# Designing a minibinder against an IS200-like transposase domain

A phenylalanine on one of the target's helices lay beneath the binder, within a hydrophobic patch bordered by polar and charged side chains. The target was a transposase IS200-like domain-containing protein from Bacillaceae, and the binder was a helical miniprotein of 69 residues. All structures and binding effects described here were computed, and none was measured.

Target sequence: MAYEKRNWELGRHYHIFNRKSRRDTLFYKDDDFIFFLNILHATSLKYPFKISAYCLMKNHYHLQIFSNHLPLSPIMEQINKLYARYFNHKYNHSGPLFEDRFKSIPVKDNHGMITLSRYIHYNPVHQKNNRYRTPEVYKWSSYTFYLPSTPANEIPTFLDTTPILNQFQGNEYEKKARYIDWCKY

Starting binder: MDDFFFSQENLTPEEKKNFLKLAKLFVEVLESPDFEEKYREVKEKGLPEVSEEVFERFLKYLERILKNR

In silico complex, binder last:
Amino acid sequence: MAYEKRNWELGRHYHIFNRKSRRDTLFYKDDDFIFFLNILHATSLKYPFKISAYCLMKNHYHLQIFSNHLPLSPIMEQINKLYARYFNHKYNHSGPLFEDRFKSIPVKDNHGMITLSRYIHYNPVHQKNNRYRTPEVYKWSSYTFYLPSTPANEIPTFLDTTPILNQFQGNEYEKKARYIDWCKY
Amino acid sequence: MDDFFFSQENLTPEEKKNFLKLAKLFVEVLESPDFEEKYREVKEKGLPEVSEEVFERFLKYLERILKNR
Repeated sequence: MAYEKRNWELGRHYHIFNRKSRRDTLFYKDDDFIFFLNILHATSLKYPFKISAYCLMKNHYHLQIFSNHLPLSPIMEQINKLYARYFNHKYNHSGPLFEDRFKSIPVKDNHGMITLSRYIHYNPVHQKNNRYRTPEVYKWSSYTFYLPSTPANEIPTFLDTTPILNQFQGNEYEKKARYIDWCKY
Repeated sequence: MDDFFFSQENLTPEEKKNFLKLAKLFVEVLESPDFEEKYREVKEKGLPEVSEEVFERFLKYLERILKNR
């Protein structure tokens, strides 16, 4: 079925999800994940957006994303187009890379913000096959930037942890520790 | 770990401007019908606003993605 034209609310966070056609592999090698992250970075320089949480899985991805100035459709179209061109070139793939247009769900409130971030970060723990024991061992998500041990200077420029961490009390270290503990329950 | 686009805390305005130029070149290569020809154009033209070290790292990254074809 074709999707309806979307009504974007500027300044609102959205849950964005997209999947490889036929649930095939979207990311084969570490370089493929790194390339997607580089696309996020390069696109954020052209279109001002911020991501609060992400998780790149073998056959799909999740973003918690916000834009103040532009609807997310052209931003997501650029990201998906560039990744598809890379993938098709590298793997000699023909036809559409993604099954459908990306899905988008607005985040309603502050509780929804932290709950969605937990869902995204725990995706590798709760997936059907090849589950990870804890989210911190999965390197293709934003969870590591919420760990108290991660230096502030290692945060990607497209990533903004503030909307999530400001829901917790304390200094930056304490906010991260409280978020991590909260995610377990 | 050497990502092409670093975590960019404390970048000067000049450094941010230069990374924007590199991001634009990155997109231009990806949009080209012939990646290898575009890569050679970018390498030959250079980007004098960026240090040789930063531009060489950018070129190595592009070369790596093109060779994995």

Each candidate was compared with the parent sequence, the best design up to that point.

## F6R

Predicted binding was unchanged by F6R, and the parent sequence was retained. F6, in the binder's N-terminal loop, only grazed target H41. Arginine also reached target F145, E154 and P156, but just as lightly, suggesting that neither side chain contributed much in this pose.

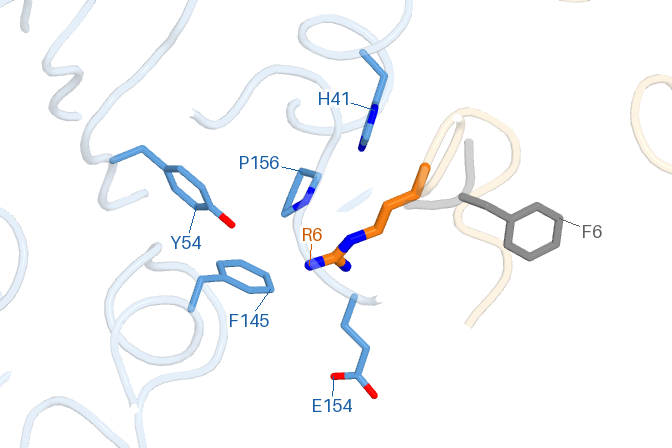
F6R beside target H41, F145, E154 and P156, with the old side chain gray, the new one orange and target residues blue. Dashes in these pictures mark polar contacts in a single prediction; a bond that most other predictions lack is treated as absent in the text.

## F5Q/S7K/F26N

F5Q/S7K/F26N was predicted to weaken binding and was discarded. In the parent sequence, loop residue F5 lay against target N38 and H41, S7 hydrogen-bonded to the backbone of target I155, and F26 on helix 1 covered target F35, N38, I39 and A42. The candidate could not be placed reliably. Replacing aromatic rings with polar amides plausibly removed hydrophobic packing, although no single substitution can be blamed.

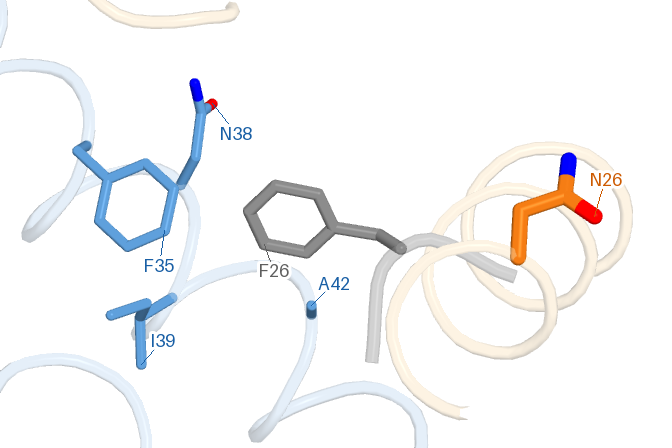
F26N laid onto the earlier pose, with target F35, N38, I39 and A42.

## F19Y

F19Y made no appreciable difference to predicted binding and was not kept. Both rings at this helix 1 position only brushed target L45, so the added hydroxyl apparently had little to engage.

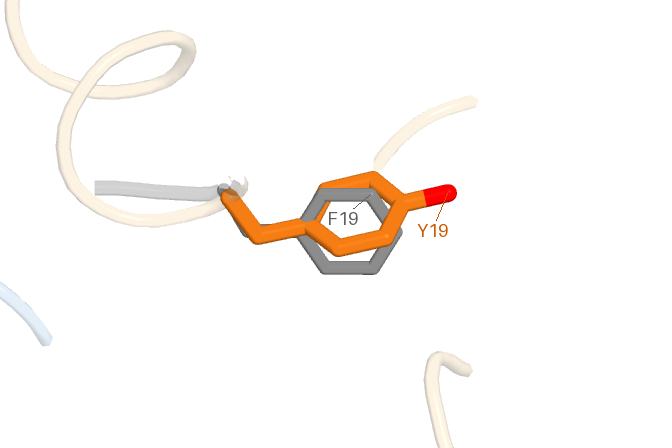
F19Y, with no target residue near enough to be drawn.

## Y61R/R64K/N68E

A predicted loss followed Y61R/R64K/N68E, leaving the parent sequence in place. On binder helix 3, Y61 had hydrogen-bonded to target N38 and R64 had formed a salt bridge with target D31, while N68 in the following loop had rested against target K90. Lysine and glutamate offered suitable charges for those last partners, but the candidate's pose was uncertain and the cause of the loss remained unresolved.

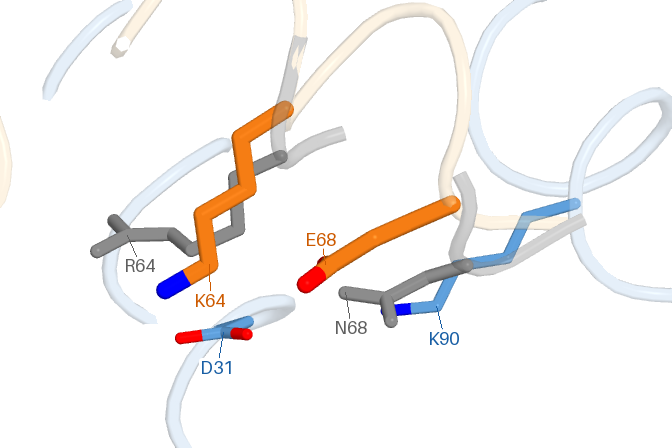
N68E and R64K with target D31 and K90.

## S7L/L20K

With S7L/L20K, predicted binding improved, and this candidate became the parent sequence. Binder position 7 exchanged its hydrogen bond to the backbone of target I155 for packing against target P156, whose nonpolar ring suits leucine. On helix 1, K20 lay against target L45 as leucine had, presumably through its aliphatic stem. Binder F6 also settled against target N38. Better seating of the loop may explain the gain, but the substitutions were not tested separately.

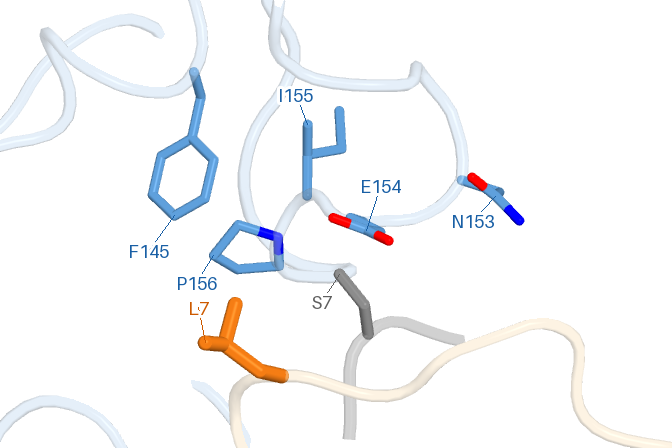
S7L with target F145, N153, E154, I155 and P156.

## L30Y/F35H

Predicted binding was greatly reduced by L30Y/F35H, which was rejected. L30 on binder helix 1 had packed against target F35, with a backbone hydrogen bond to target R85. The binder's own F35, on helix 2, had lain against target R85 and H89. No dependable pose emerged. Tyrosine may have crowded the leucine's site, or the more polar histidine may have packed poorly.

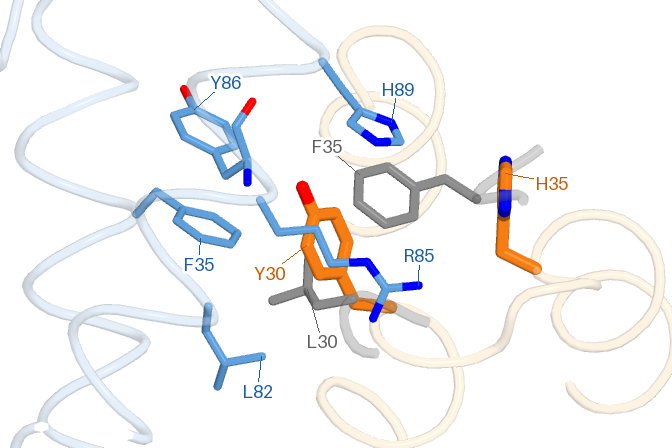
Binder L30Y and F35H with target F35, L82, R85, Y86 and H89.

## F6R

In the current parent sequence, F6R was predicted to weaken binding and was not adopted. Binder F6 now packed against target N38 and H41, and arginine kept only the H41 contact. Binder L7 also left target P156, although M1 gained contact with target I34. A substitution that had been neutral earlier probably became costly because the ring now helped to seat the loop.

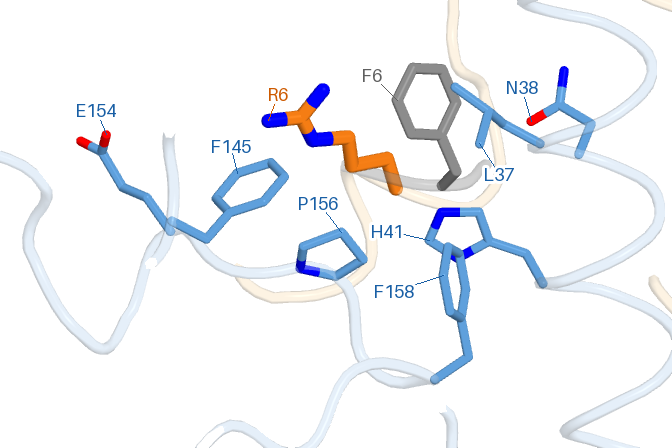
F6R with target L37, N38, H41, F145, E154, P156 and F158.

## F6Y/K20F/L30Y

F6Y/K20F/L30Y produced a large predicted loss and was set aside. It altered the binder side chains resting on target N38 and H41 (F6), L45 (K20) and F35 (L30), and the resulting pose was unreliable. L30Y had now appeared in two much poorer candidates, which cast suspicion on a bulky, hydroxyl-bearing ring there without isolating its effect.

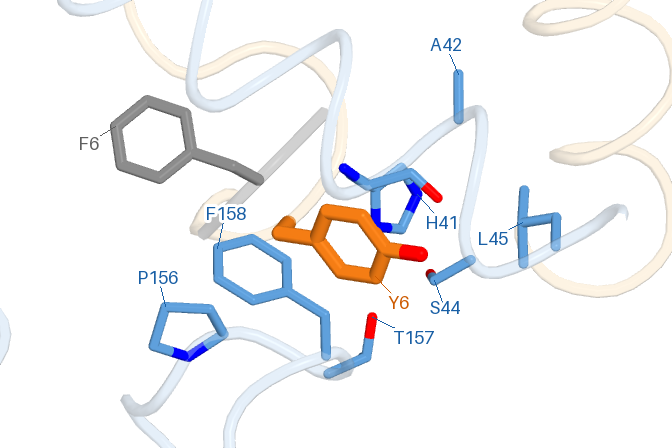
F6Y laid onto the earlier pose, with target H41, A42, S44, L45, P156, T157 and F158.

## P33E

P33E left predicted binding essentially unchanged, so the parent sequence stood. In the loop between binder helices 1 and 2, proline and glutamate alike made only glancing contact with target R85. The opposite charges formed no salt bridge.

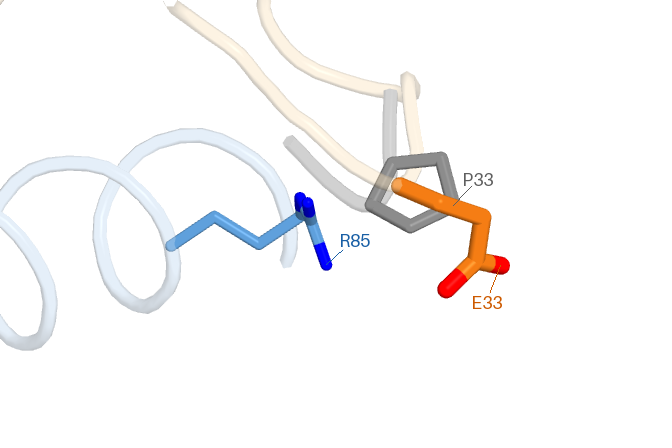
P33E beside target R85.

## I65A

Predicted binding was stronger with I65A, which was carried forward. Isoleucine on binder helix 3 had packed against target F35 and Y86, whereas alanine touched only F35. Binder Y61 now reached target F35 as well, and N68 traded packing on target K90 for hydrogen bonds to target H89. The smaller side chain may have let the helix settle more favorably. The gain came despite the loss of binder F6 packing on target N38 and of the salt bridge from binder R64 to target D31.

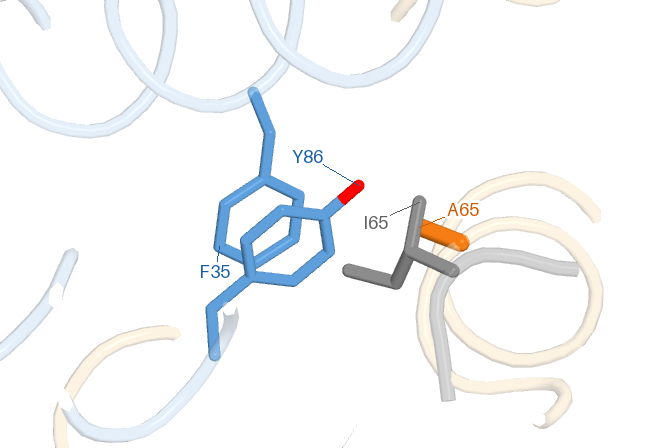
I65A with target F35 and Y86.

## F19Y

On this background, F19Y again had no clear effect on predicted binding and was dropped. Position 19 remained peripheral, skimming target L45 with either ring. A backbone hydrogen bond between binder F5 and target N38 disappeared at no evident cost.

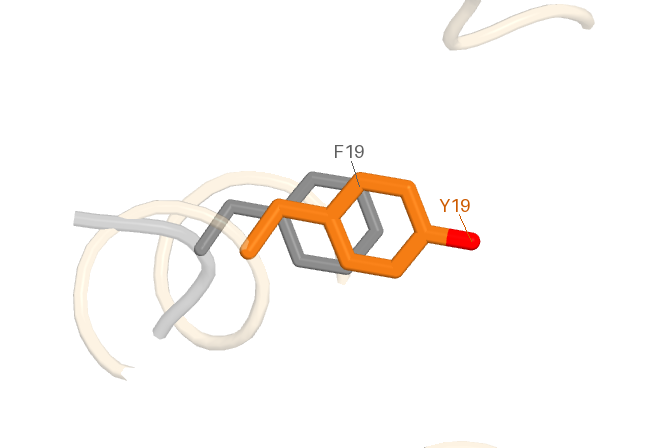
F19Y, with no target residue within drawing range.

## E31D/A65V/R69N

E31D/A65V/R69N was predicted to weaken binding sharply and was not retained. Binder position 31, on helix 1, exchanged a hydrogen bond to target Q78 for a salt bridge with target K81. The terminal residue kept its backbone hydrogen bond to target K90. V65 still touched target F35, but binder Y61 lost that contact and R64 regained its salt bridge with target D31. This partial reversal of the I65A rearrangement suggested that a β-branched side chain obstructs helix 3, although the other substitutions may have contributed.

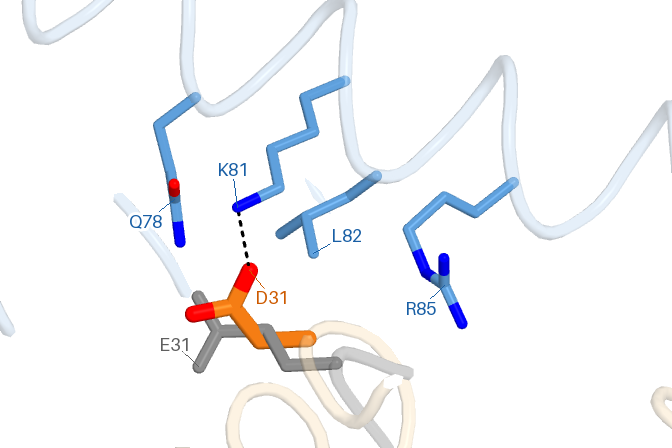
Binder E31D with target Q78, K81, L82 and R85.

## F5M

Neither a predicted gain nor a loss resulted from F5M, and the parent sequence was kept. Binder F5 had packed against target L37, N38, P156 and F158, with a backbone hydrogen bond to N38. Methionine scarcely reached N38, and binder N68 lost a hydrogen bond to target H89. The contacts did not explain why this was tolerated.

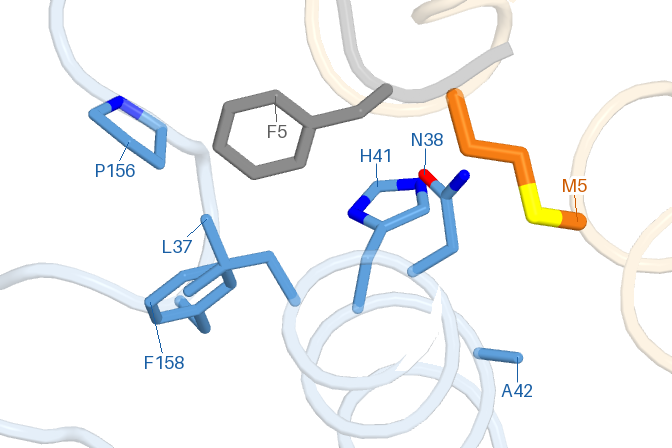
F5M with target L37, N38, H41, A42, P156 and F158.

## F26W/E36D/L66T

Predicted binding was far weaker with F26W/E36D/L66T, which was discarded, and its pose could not be trusted. Binder F26 had fitted against target F35, N38, I39 and A42, where tryptophan may have been too large. E36 on helix 2 had been marginal to target H89, but L66 on helix 3 had packed against target F35 and hydrogen-bonded to H89 through its backbone. A shorter, polar threonine could therefore also account for the loss.

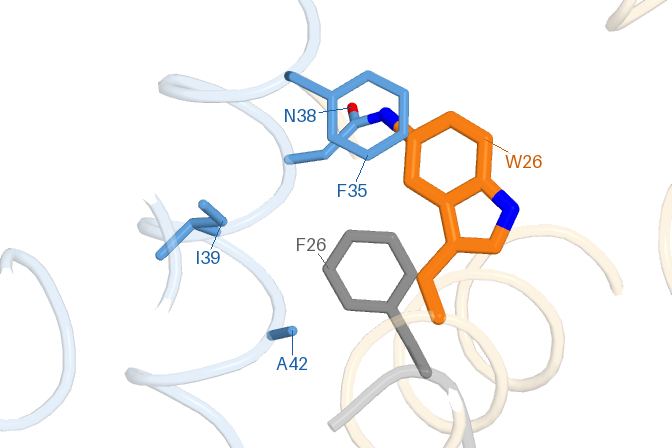
F26W with target F35, N38, I39 and A42.

## V27I/S32A/F35I

V27I/S32A/F35I gave a predicted gain and became the parent sequence. On binder helix 1, the larger I27 kept valine's contact with target L82 and extended to A42. Loop residue A32 preserved the hydrogen bond to target R85, which needs only the binder backbone. I35 stayed against target H89 but no longer packed on R85. Elsewhere, binder L30 reached target Y86 and F6 engaged target N38 and H41, while N68 lost its bond to the H89 backbone. Fuller hydrophobic packing is a plausible explanation, though the credit cannot be divided.

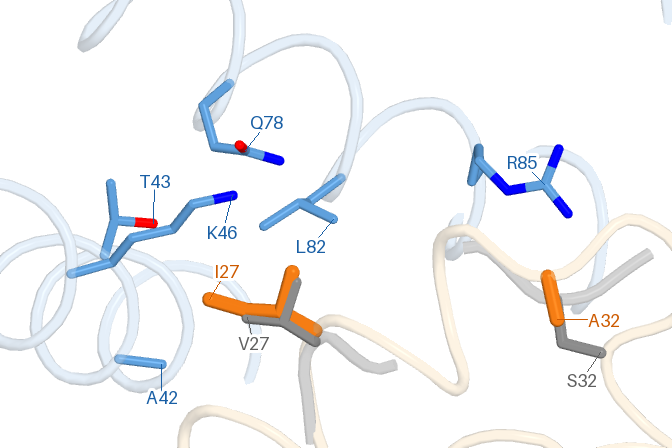
V27I and S32A with target A42, T43, K46, Q78, L82 and R85.

## The final design and the preferences of the target

The best design carried S7L/L20K/V27I/S32A/F35I/I65A. Its predicted binding was much stronger than that of the starting binder, and its interface was modelled with confidence.

Final binder: MDDFFFLQENLTPEEKKNFKKLAKLFIEVLEAPDIEEKYREVKEKGLPEVSEEVFERFLKYLERALKNR

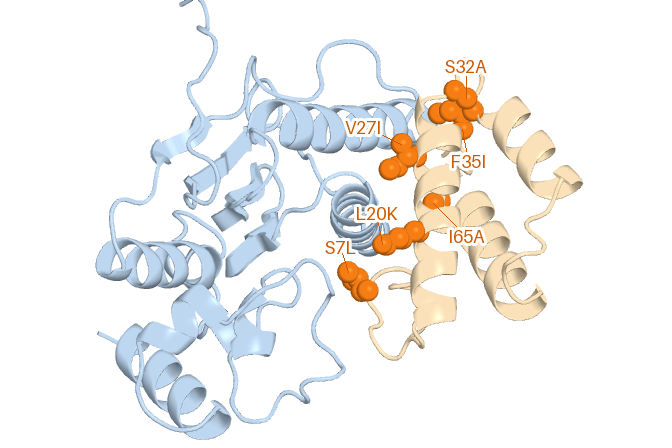
The final complex, with the target pale blue, the binder pale orange and side chains that differ from the start as orange spheres.

The predictions favored a closely fitted hydrophobic face on binder helix 1, with A23, F26, I27 and L30 covering target F35, I39, A42, L45, L82 and Y86. On helix 3, they favored a small residue at position 65, with Y61 against target F35 and N38. The N-terminal loop was best served by phenylalanine at 6, against target N38 and H41, and leucine at 7, against target P156. Around this core, binder E31 paired with target Q78 and K81, the backbone at 30 and 32 bonded to target R85, and I35, E36 and L66 met target H89.

Binder positions 5, 19 and 33 tolerated the substitutions tried, and the salt bridge to target D31, though present in the final design, did not track predicted gains. The predictions disfavored arginine at 6 once the loop was seated, and isoleucine at 65. On the less certain evidence of combined substitutions, they also argued against valine at 65, asparagine or tryptophan at 26, and tyrosine at 30.